# Antibody variants against a cupin type-2 domain-containing protein

The antibody Fv covers a surface of the cupin type-2 domain-containing protein made up of two acidic loops, neighbouring strands and a histidine-bearing loop. All structures and binding effects described here are computed predictions, not measurements.

Target: MSEIKKSVFDARPQDLSDEFFELIAGNDEVKIERIISRGHTSPETGWYDQAQHEWVIVLQGEGEITFADGRIIKLGVGEHINIPAHCKHKVSWTKPDEETVWLAVFYS

Starting design: VH: QVQLVQSGAEVKKPGASVKVSCKASGYTFTGFDINWMRQAPGQGLEWMGWIDPEYARTTYADKFQGRVTFTLDTSISTAYMELSRLRSDDTAVYYCARESVAMGALKYWGQGTLVTVSS VL: DVVMTQSPLSLPVTLGQPASISCRSSQSVKRGHVINLLHWYLQKPGQSPQLLIYLGSNLASGVPDRFSGSGSGTDFTLKISRVEAEDVGVYYCMQNFQEPPTFGQGTKLEIK

Backbone model:
Amino acid sequence: MSEIKKSVFDARPQDLSDEFFELIAGNDEVKIERIISRGHTSPETGWYDQAQHEWVIVLQGEGEITFADGRIIKLGVGEHINIPAHCKHKVSWTKPDEETVWLAVFYS
Amino acid sequence: QVQLVQSGAEVKKPGASVKVSCKASGYTFTGFDINWMRQAPGQGLEWMGWIDPEYARTTYADKFQGRVTFTLDTSISTAYMELSRLRSDDTAVYYCARESVAMGALKYWGQGTLVTVSS
Amino acid sequence: DVVMTQSPLSLPVTLGQPASISCRSSQSVKRGHVINLLHWYLQKPGQSPQLLIYLGSNLASGVPDRFSGSGSGTDFTLKISRVEAEDVGVYYCMQNFQEPPTFGQGTKLEIK
């Protein structure tokens, strides 16, 4: 077998003092990241302002995304949104007493 | 194959303007920002800003705000950088570049355009 | 702005010997304390910069494995295990963690 099956729920970092980001797969046009949070917000200052569209889903736990225009969206398990390129946003809250597992797809 | 091809070298007098083109091929032009950098002779690289071809949004580095304008012609997959009120210290090679999404870094660069400003 | 400081600025090396270049940022360039938004470029004489290493330690496609990157947060190192003639040029580190993206001053690698 040339490939090994993995689960986004396994192989988590022992140290979650900060949010954990991991590249799952990607190329020049798409990136798939696993993100693990426990009460974290991000970025520490300012806003994310990414060159690519981002589709993000919560697979465990709960998180909140705040947009620079004042919109606030809370996502629970199975809920997802698409964030257009250069749309300023931040993770404004994640559930503090358990891990939140996000899967993000960055695309053109 | 992704390719960025820039216009040829220019010689300008102080006070003039220059417009450098960057023609993209090998990918969907509107899907990726075009970044602009310059490099004065014998010096390092300096970021000038980017343009998002999907919405024609721009950001300019503070140093160039008010003198630089980025524009597009999406029908020919081409980005333009225009720098006005040229000074002798604007003599540099100007580059356009595009990111790789997974690498999070500028991977594809144009060949560079030398702009010489001489009195 | 995040200031990127490279050392040495000039690096004469004998063919086949190792080389090491340091890059230090004025503040952390680590996203979520895991992902280093720090990249290394080589600009060969008369050419555009070419990406060598992305996100601190990953080799760009087509880059020989004699190149490696290490470090985290504010301190980063590019190493060449055995310098070849084609490695001549100026090496730049670059951060895109915080706008504006900024480059180090460059390290000119020469064969002595």

Binder residues carry H: (heavy chain) or L: (light chain), and target residues have no prefix. Numbering is sequential along each chain. Initially, CDR-H3 lies against the D28 loop, CDR-L1 meets D18, F20 and F21, and CDR-H1 and CDR-H2 surround H86.

## Step 1: H:V101I and L:H33L

The binder with H:V101I and L:H33L is predicted to bind far more avidly than the starting design and becomes the running best. Leucine trades the histidine's hydrogen bonds to D18 and E44 for packing against P13, D15, L16 and D18 through F20, plus a backbone hydrogen bond with E19. This loop may therefore prefer a nonpolar partner. H:I101 reaches Y107 and S108 instead of F106, while H:R98 loses its bond to the D28 backbone.

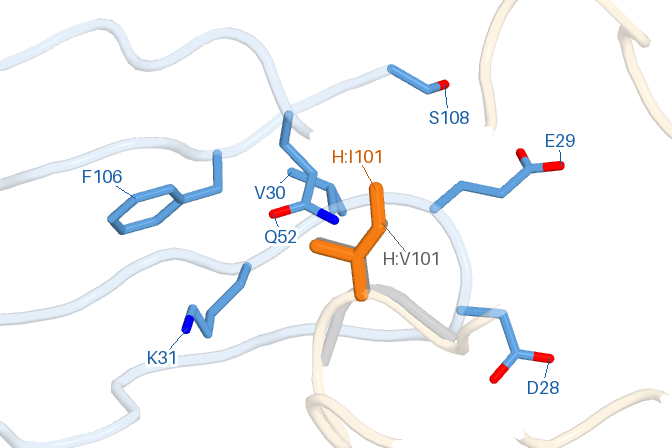
H:V101I is shown with the old side chain gray, the new one orange and target residues, including D28, K31 and Q52, blue. Here and below, any dashes link polar atoms that lie close in one sampled model; only those that persist from model to model count as bonds in the text.

## Step 2: H:A102R and L:H33L replaced by L:L33K

For the variant with H:A102R and L:L33K, predicted affinity is far lower than for the running best, and both mutations are dropped. No reliable binding arrangement emerges. Long cationic side chains may fit poorly where alanine rests against G26 and N27, or where leucine lines the D18 loop.

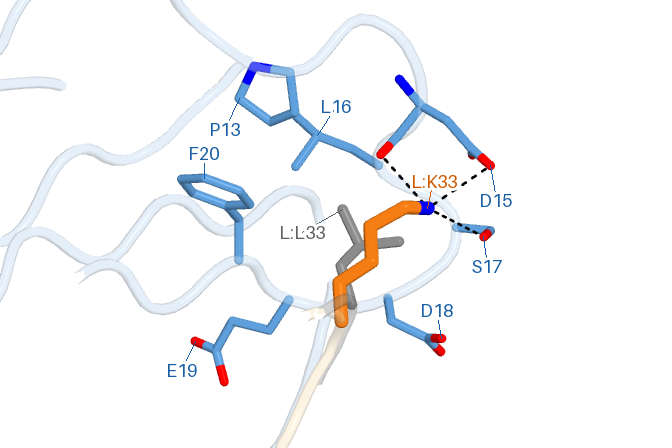
L:L33K is shown with target P13 and D15 through F20.

## Step 3: H:G31T

Set against the running best, the H:G31T variant shows inferior modelled binding and is not kept. Glycine only grazes S108, whereas threonine packs against it and adds a backbone hydrogen bond. However, H:R57 loses its bond to H86, and L:L33 loses contact with L16 and E19, which may outweigh the local gain.

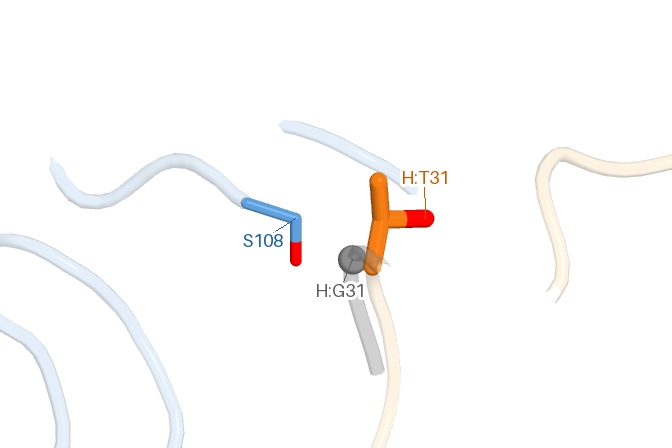
H:G31T is shown beside target S108.

## Step 4: H:G104E

After H:G104E, predicted binding improves, and the mutation is carried forward. Glycine has no stable target contact, but glutamate forms a salt bridge with K31, and H:I101 gains packing against F106. The charge pair apparently outweighs repulsion from nearby E33.

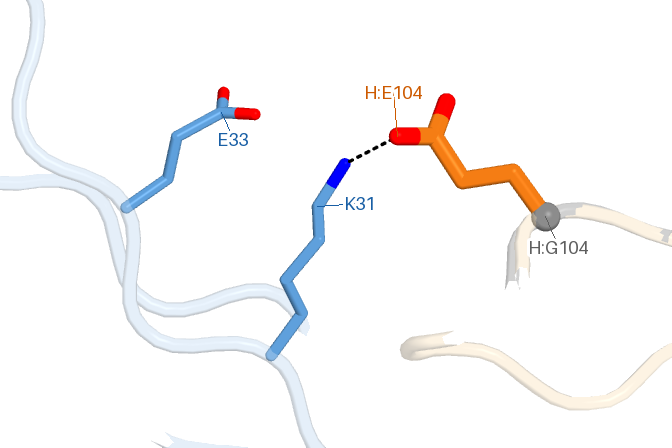
H:G104E is shown with target K31 and E33.

## Step 5: H:Y108G and L:L33I

The binder with H:Y108G and L:L33I is expected to bind less avidly than the running best, which stands. Removing the tyrosine removes its hydrogen bond and packing with D28. The β-branched isoleucine keeps the E19 backbone bond but misses P13, L16 and F20. Either loss could be responsible, and a new salt bridge from H:R98 to E29 apparently does not compensate.

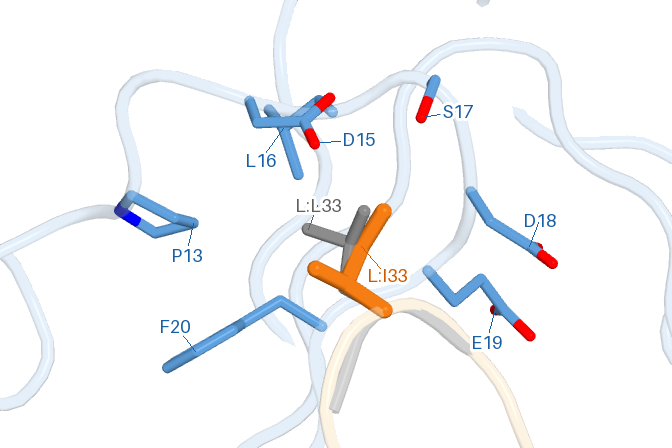
L:L33I is shown with target P13 and D15 through F20.

## Step 6: H:I101V

For variant H:I101V, computed affinity is similar to that of the running best, so isoleucine stays. Valine gives up F106, Y107 and S108 but still contacts D28 through K31 and Q52. The extra reach seems dispensable, suggesting that L:H33L supplies most of the gain in step 1.

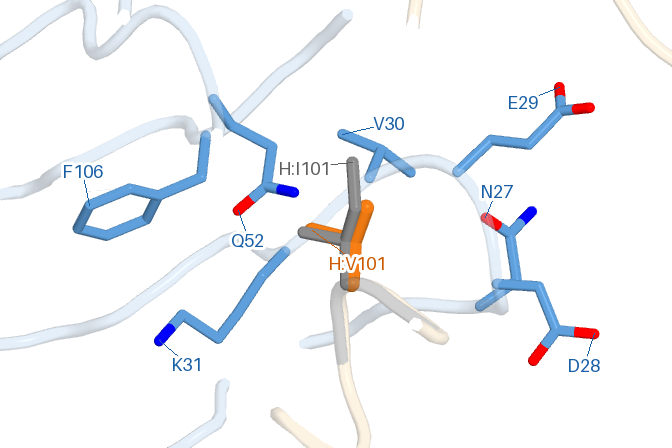
H:I101V is shown with target N27 through K31, Q52 and F106.

## Step 7: H:D33W and L:L33W

Compared with the running best, the variant with H:D33W and L:L33W is far inferior in predicted binding and is discarded. H:W33 contacts A51 and H86 without the aspartate's hydrogen bond, and L:W33 merely brushes D18 and E19. H:E54 also loses its bond to H53. An indole may be too bulky for the leucine's site.

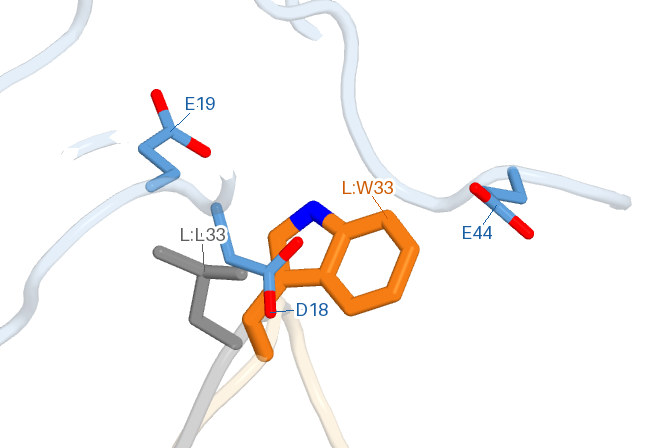
L:L33W is shown near target D18, E19 and E44, with the old binder laid onto the new pose.

## Step 8: H:I101E and L:G32I

After H:I101E and L:G32I, modelled binding deteriorates sharply, and neither is retained. The complex cannot be placed with confidence. Glutamate would bring negative charge beside D28 and E29, while isoleucine might crowd D18, E19 and F21, which the glycine only skims.

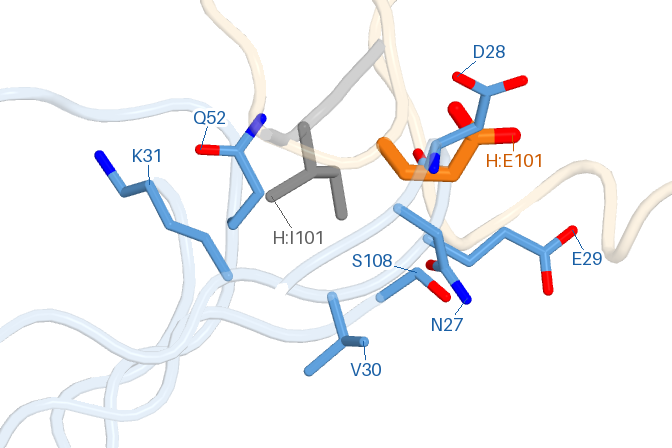
H:I101E is shown near target D28, E29 and K31, with the variant laid onto the earlier design's pose.

## Step 9: H:D33R and H:R57M

The binder with H:D33R and H:R57M is predicted to bind about as avidly as the running best, which is unchanged. Both positions lose their hydrogen bonds to H86, leaving arginine against A51 and methionine against H86. A new hydrogen bond from H:D52 to H86 may compensate.

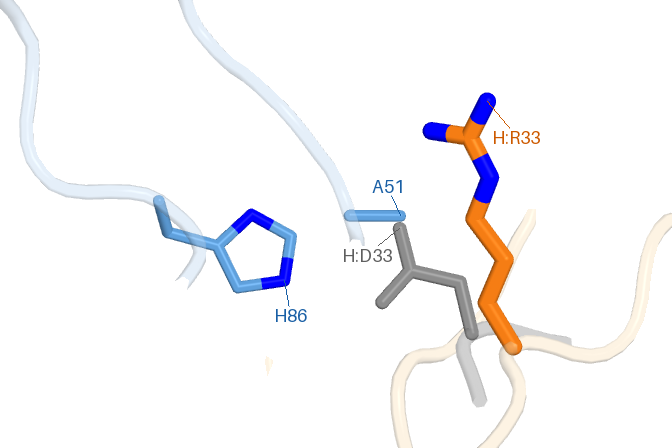
H:D33R is shown with target A51 and H86.

## Step 10: H:D52Y, H:R57L, H:I101V and H:L106F

With H:D52Y, H:R57L, H:I101V and H:L106F, predicted affinity is higher, and all four enter the running best. Tyrosine extends the aspartate's H86 contact to A85, while leucine keeps the arginine's packing on H86 without its hydrogen bond. Valine again gives up F106 through S108, and neither residue at H:106 contacts the target steadily. Broader aromatic packing is a plausible cause, although no variant isolates it.

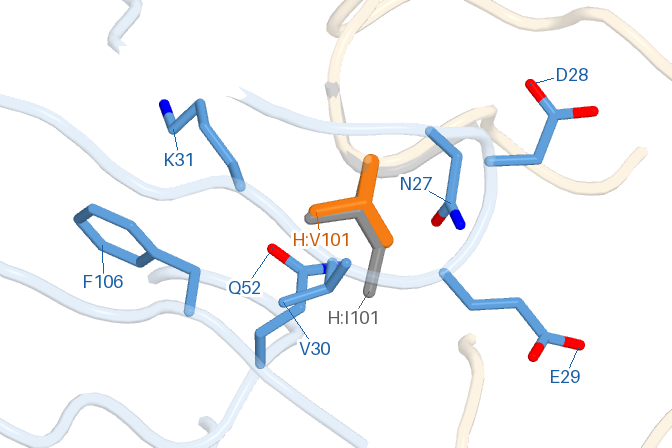
H:I101V is shown with target N27 through K31, Q52 and F106.

## Step 11: H:D33L, H:Y55W, H:V101R and L:L33M

Against the running best, the variant with H:D33L, H:Y55W, H:V101R and L:L33M shows far inferior computed binding and is set aside. Arginine leaves the D28 loop and bonds to the A51 backbone, methionine retains only F20, and H:L33 lacks the hydrogen bond to H86. H:55 remains peripheral. Losses at three separate patches probably add up.

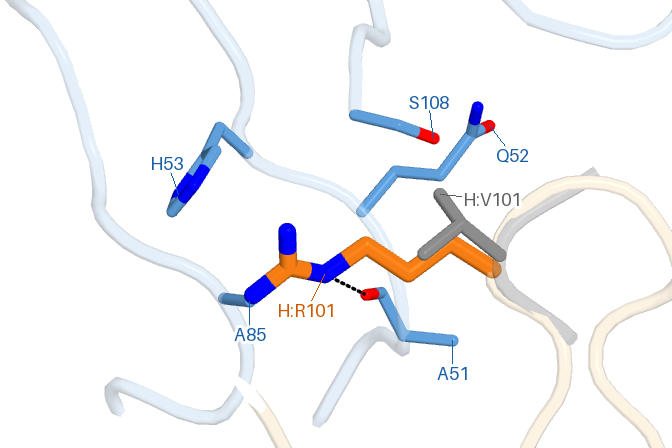
H:V101R is shown near target A51, Q52 and S108, with the old binder laid onto the new pose.

## Step 12: H:L57K

After H:L57K, predicted binding remains comparable, and leucine is kept. Lysine preserves the packing on H86 and restores a hydrogen bond to its backbone. That bond seems to add little, perhaps because it only replaces one with water.

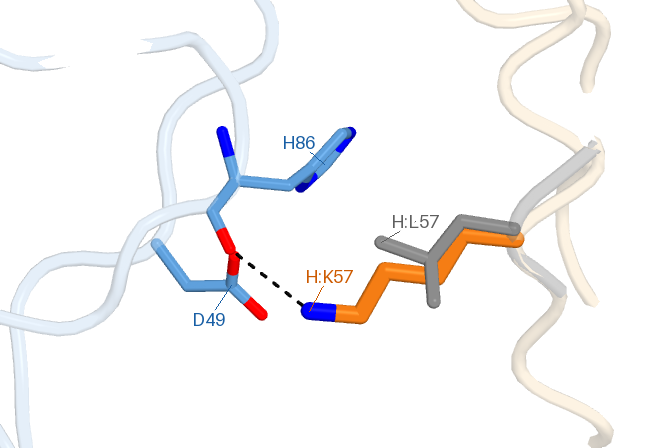
H:L57K is shown with target D49 and H86.

## Step 13: H:F32T, H:W50Q, L:R31I and L:L33M

The binder with H:F32T, H:W50Q, L:R31I and L:L33M is expected to bind less avidly than the running best and is not adopted. Replacing the two aromatic residues removes their packing on E29, S108 and H86. L:I31 keeps F21 but forfeits the E33 salt bridge, and methionine loses P13 and D15 while adding packing on E19. These contributions cannot be separated.

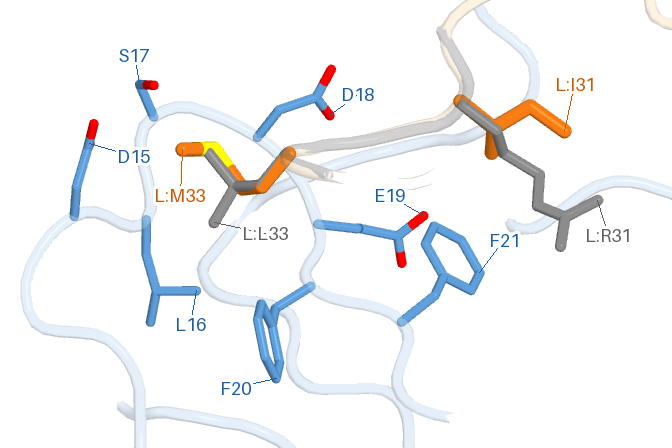
L:L33M and L:R31I are shown with target D15 through F21.

## Step 14: H:D33Y, H:Y55S, H:A102L and L:L33R

With H:D33Y, H:Y55S, H:A102L and L:L33R, modelled affinity is far lower, and the running best stands. Arginine loses P13 and L16 but forms a salt bridge with D15. Tyrosine preserves the aspartate's contacts, H:L102 adds target L23, and serine loses only glancing contacts. These changes do not explain so large a decline.

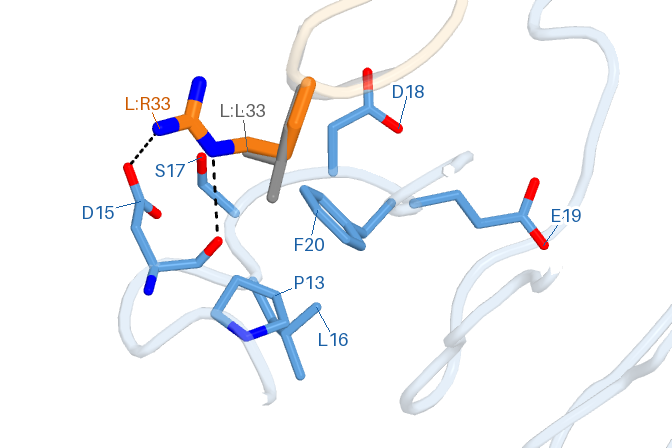
L:L33R is shown with target P13 and D15 through F20.

## Step 15: H:F32A and H:L57H

The variant with H:F32A and H:L57H is nearly indistinguishable from the running best in predicted binding and does not replace it. Packing by these positions on E29, S108 and H86 disappears, while H:R98 gains a salt bridge with E29. The lost contacts may be minor, or the bridge may offset them.

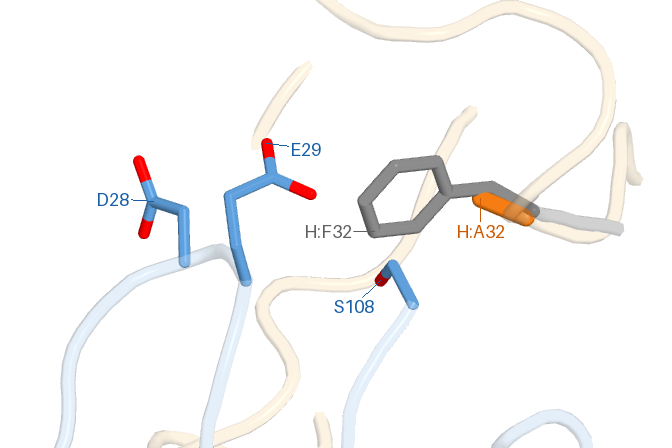
H:F32A is shown with target D28, E29 and S108.

## Step 16: H:G31M and H:K107H

After H:G31M and H:K107H, predicted binding deteriorates, and both are dropped. Methionine gains the same S108 contacts as threonine in step 3. Histidine, shorter than lysine and mostly neutral, loses the salt bridge and packing with D28. Either mutation could account for the decline.

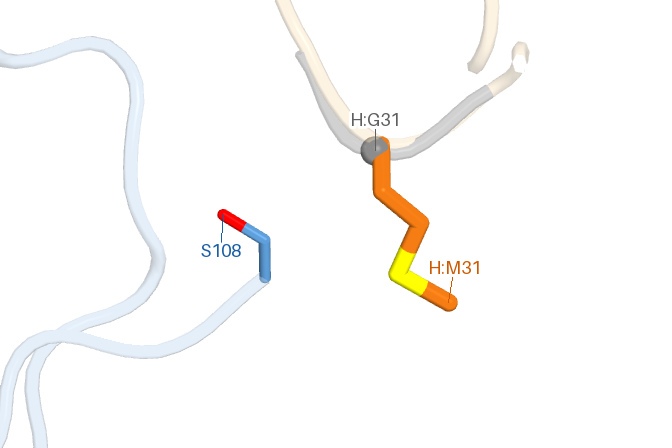
H:G31M is shown beside target S108.

## Final design and target preferences

The overall best is the step 10 design, carrying H:D52Y, H:R57L, H:G104E, H:L106F and L:H33L. It is predicted to bind far better than the start, with a confidently modelled interface.

Final design: VH: QVQLVQSGAEVKKPGASVKVSCKASGYTFTGFDINWMRQAPGQGLEWMGWIYPEYALTTYADKFQGRVTFTLDTSISTAYMELSRLRSDDTAVYYCARESVAMEAFKYWGQGTLVTVSS VL: DVVMTQSPLSLPVTLGQPASISCRSSQSVKRGLVINLLHWYLQKPGQSPQLLIYLGSNLASGVPDRFSGSGSGTDFTLKISRVEAEDVGVYYCMQNFQEPPTFGQGTKLEIK

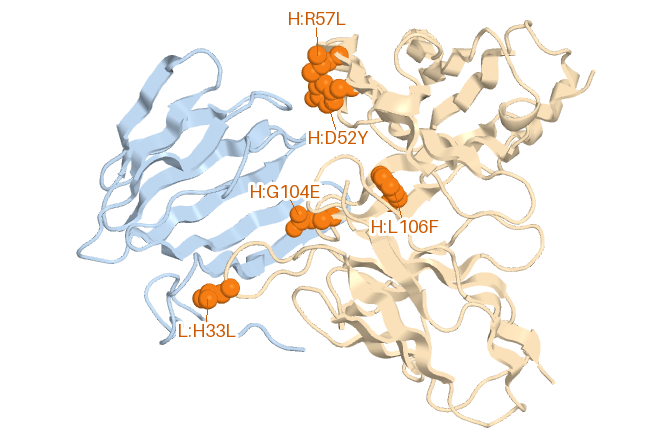
The final complex is shown with the target pale blue, the binder pale orange and side chains that differ from the start as orange spheres.

The predictions favor a binder that engages three patches. The D18 loop, despite its acidity, appears best served by leucine at L:33, with L:V34 and L:I35 covering F20 and F21 and L:R31 pairing with E33. Every variant replacing that leucine fares worse, although each also carries other mutations.

Around D28, they favor valine or isoleucine at H:101, alanine at H:102, hydrogen bonds from H:S100 and H:Y108, and complementary charges: H:K107 for D28 and H:E104 for K31. Around H86, they favor aromatic packing from H:W50 and H:Y52 with a hydrogen bond from H:D33, while H:57 accepts varied side chains.

The predictions argue against replacing H:G31 and, on evidence from combined mutations, against charge at H:101, bulk at H:102, cationic or very large residues at L:33, and removal of the side chains that hold D28.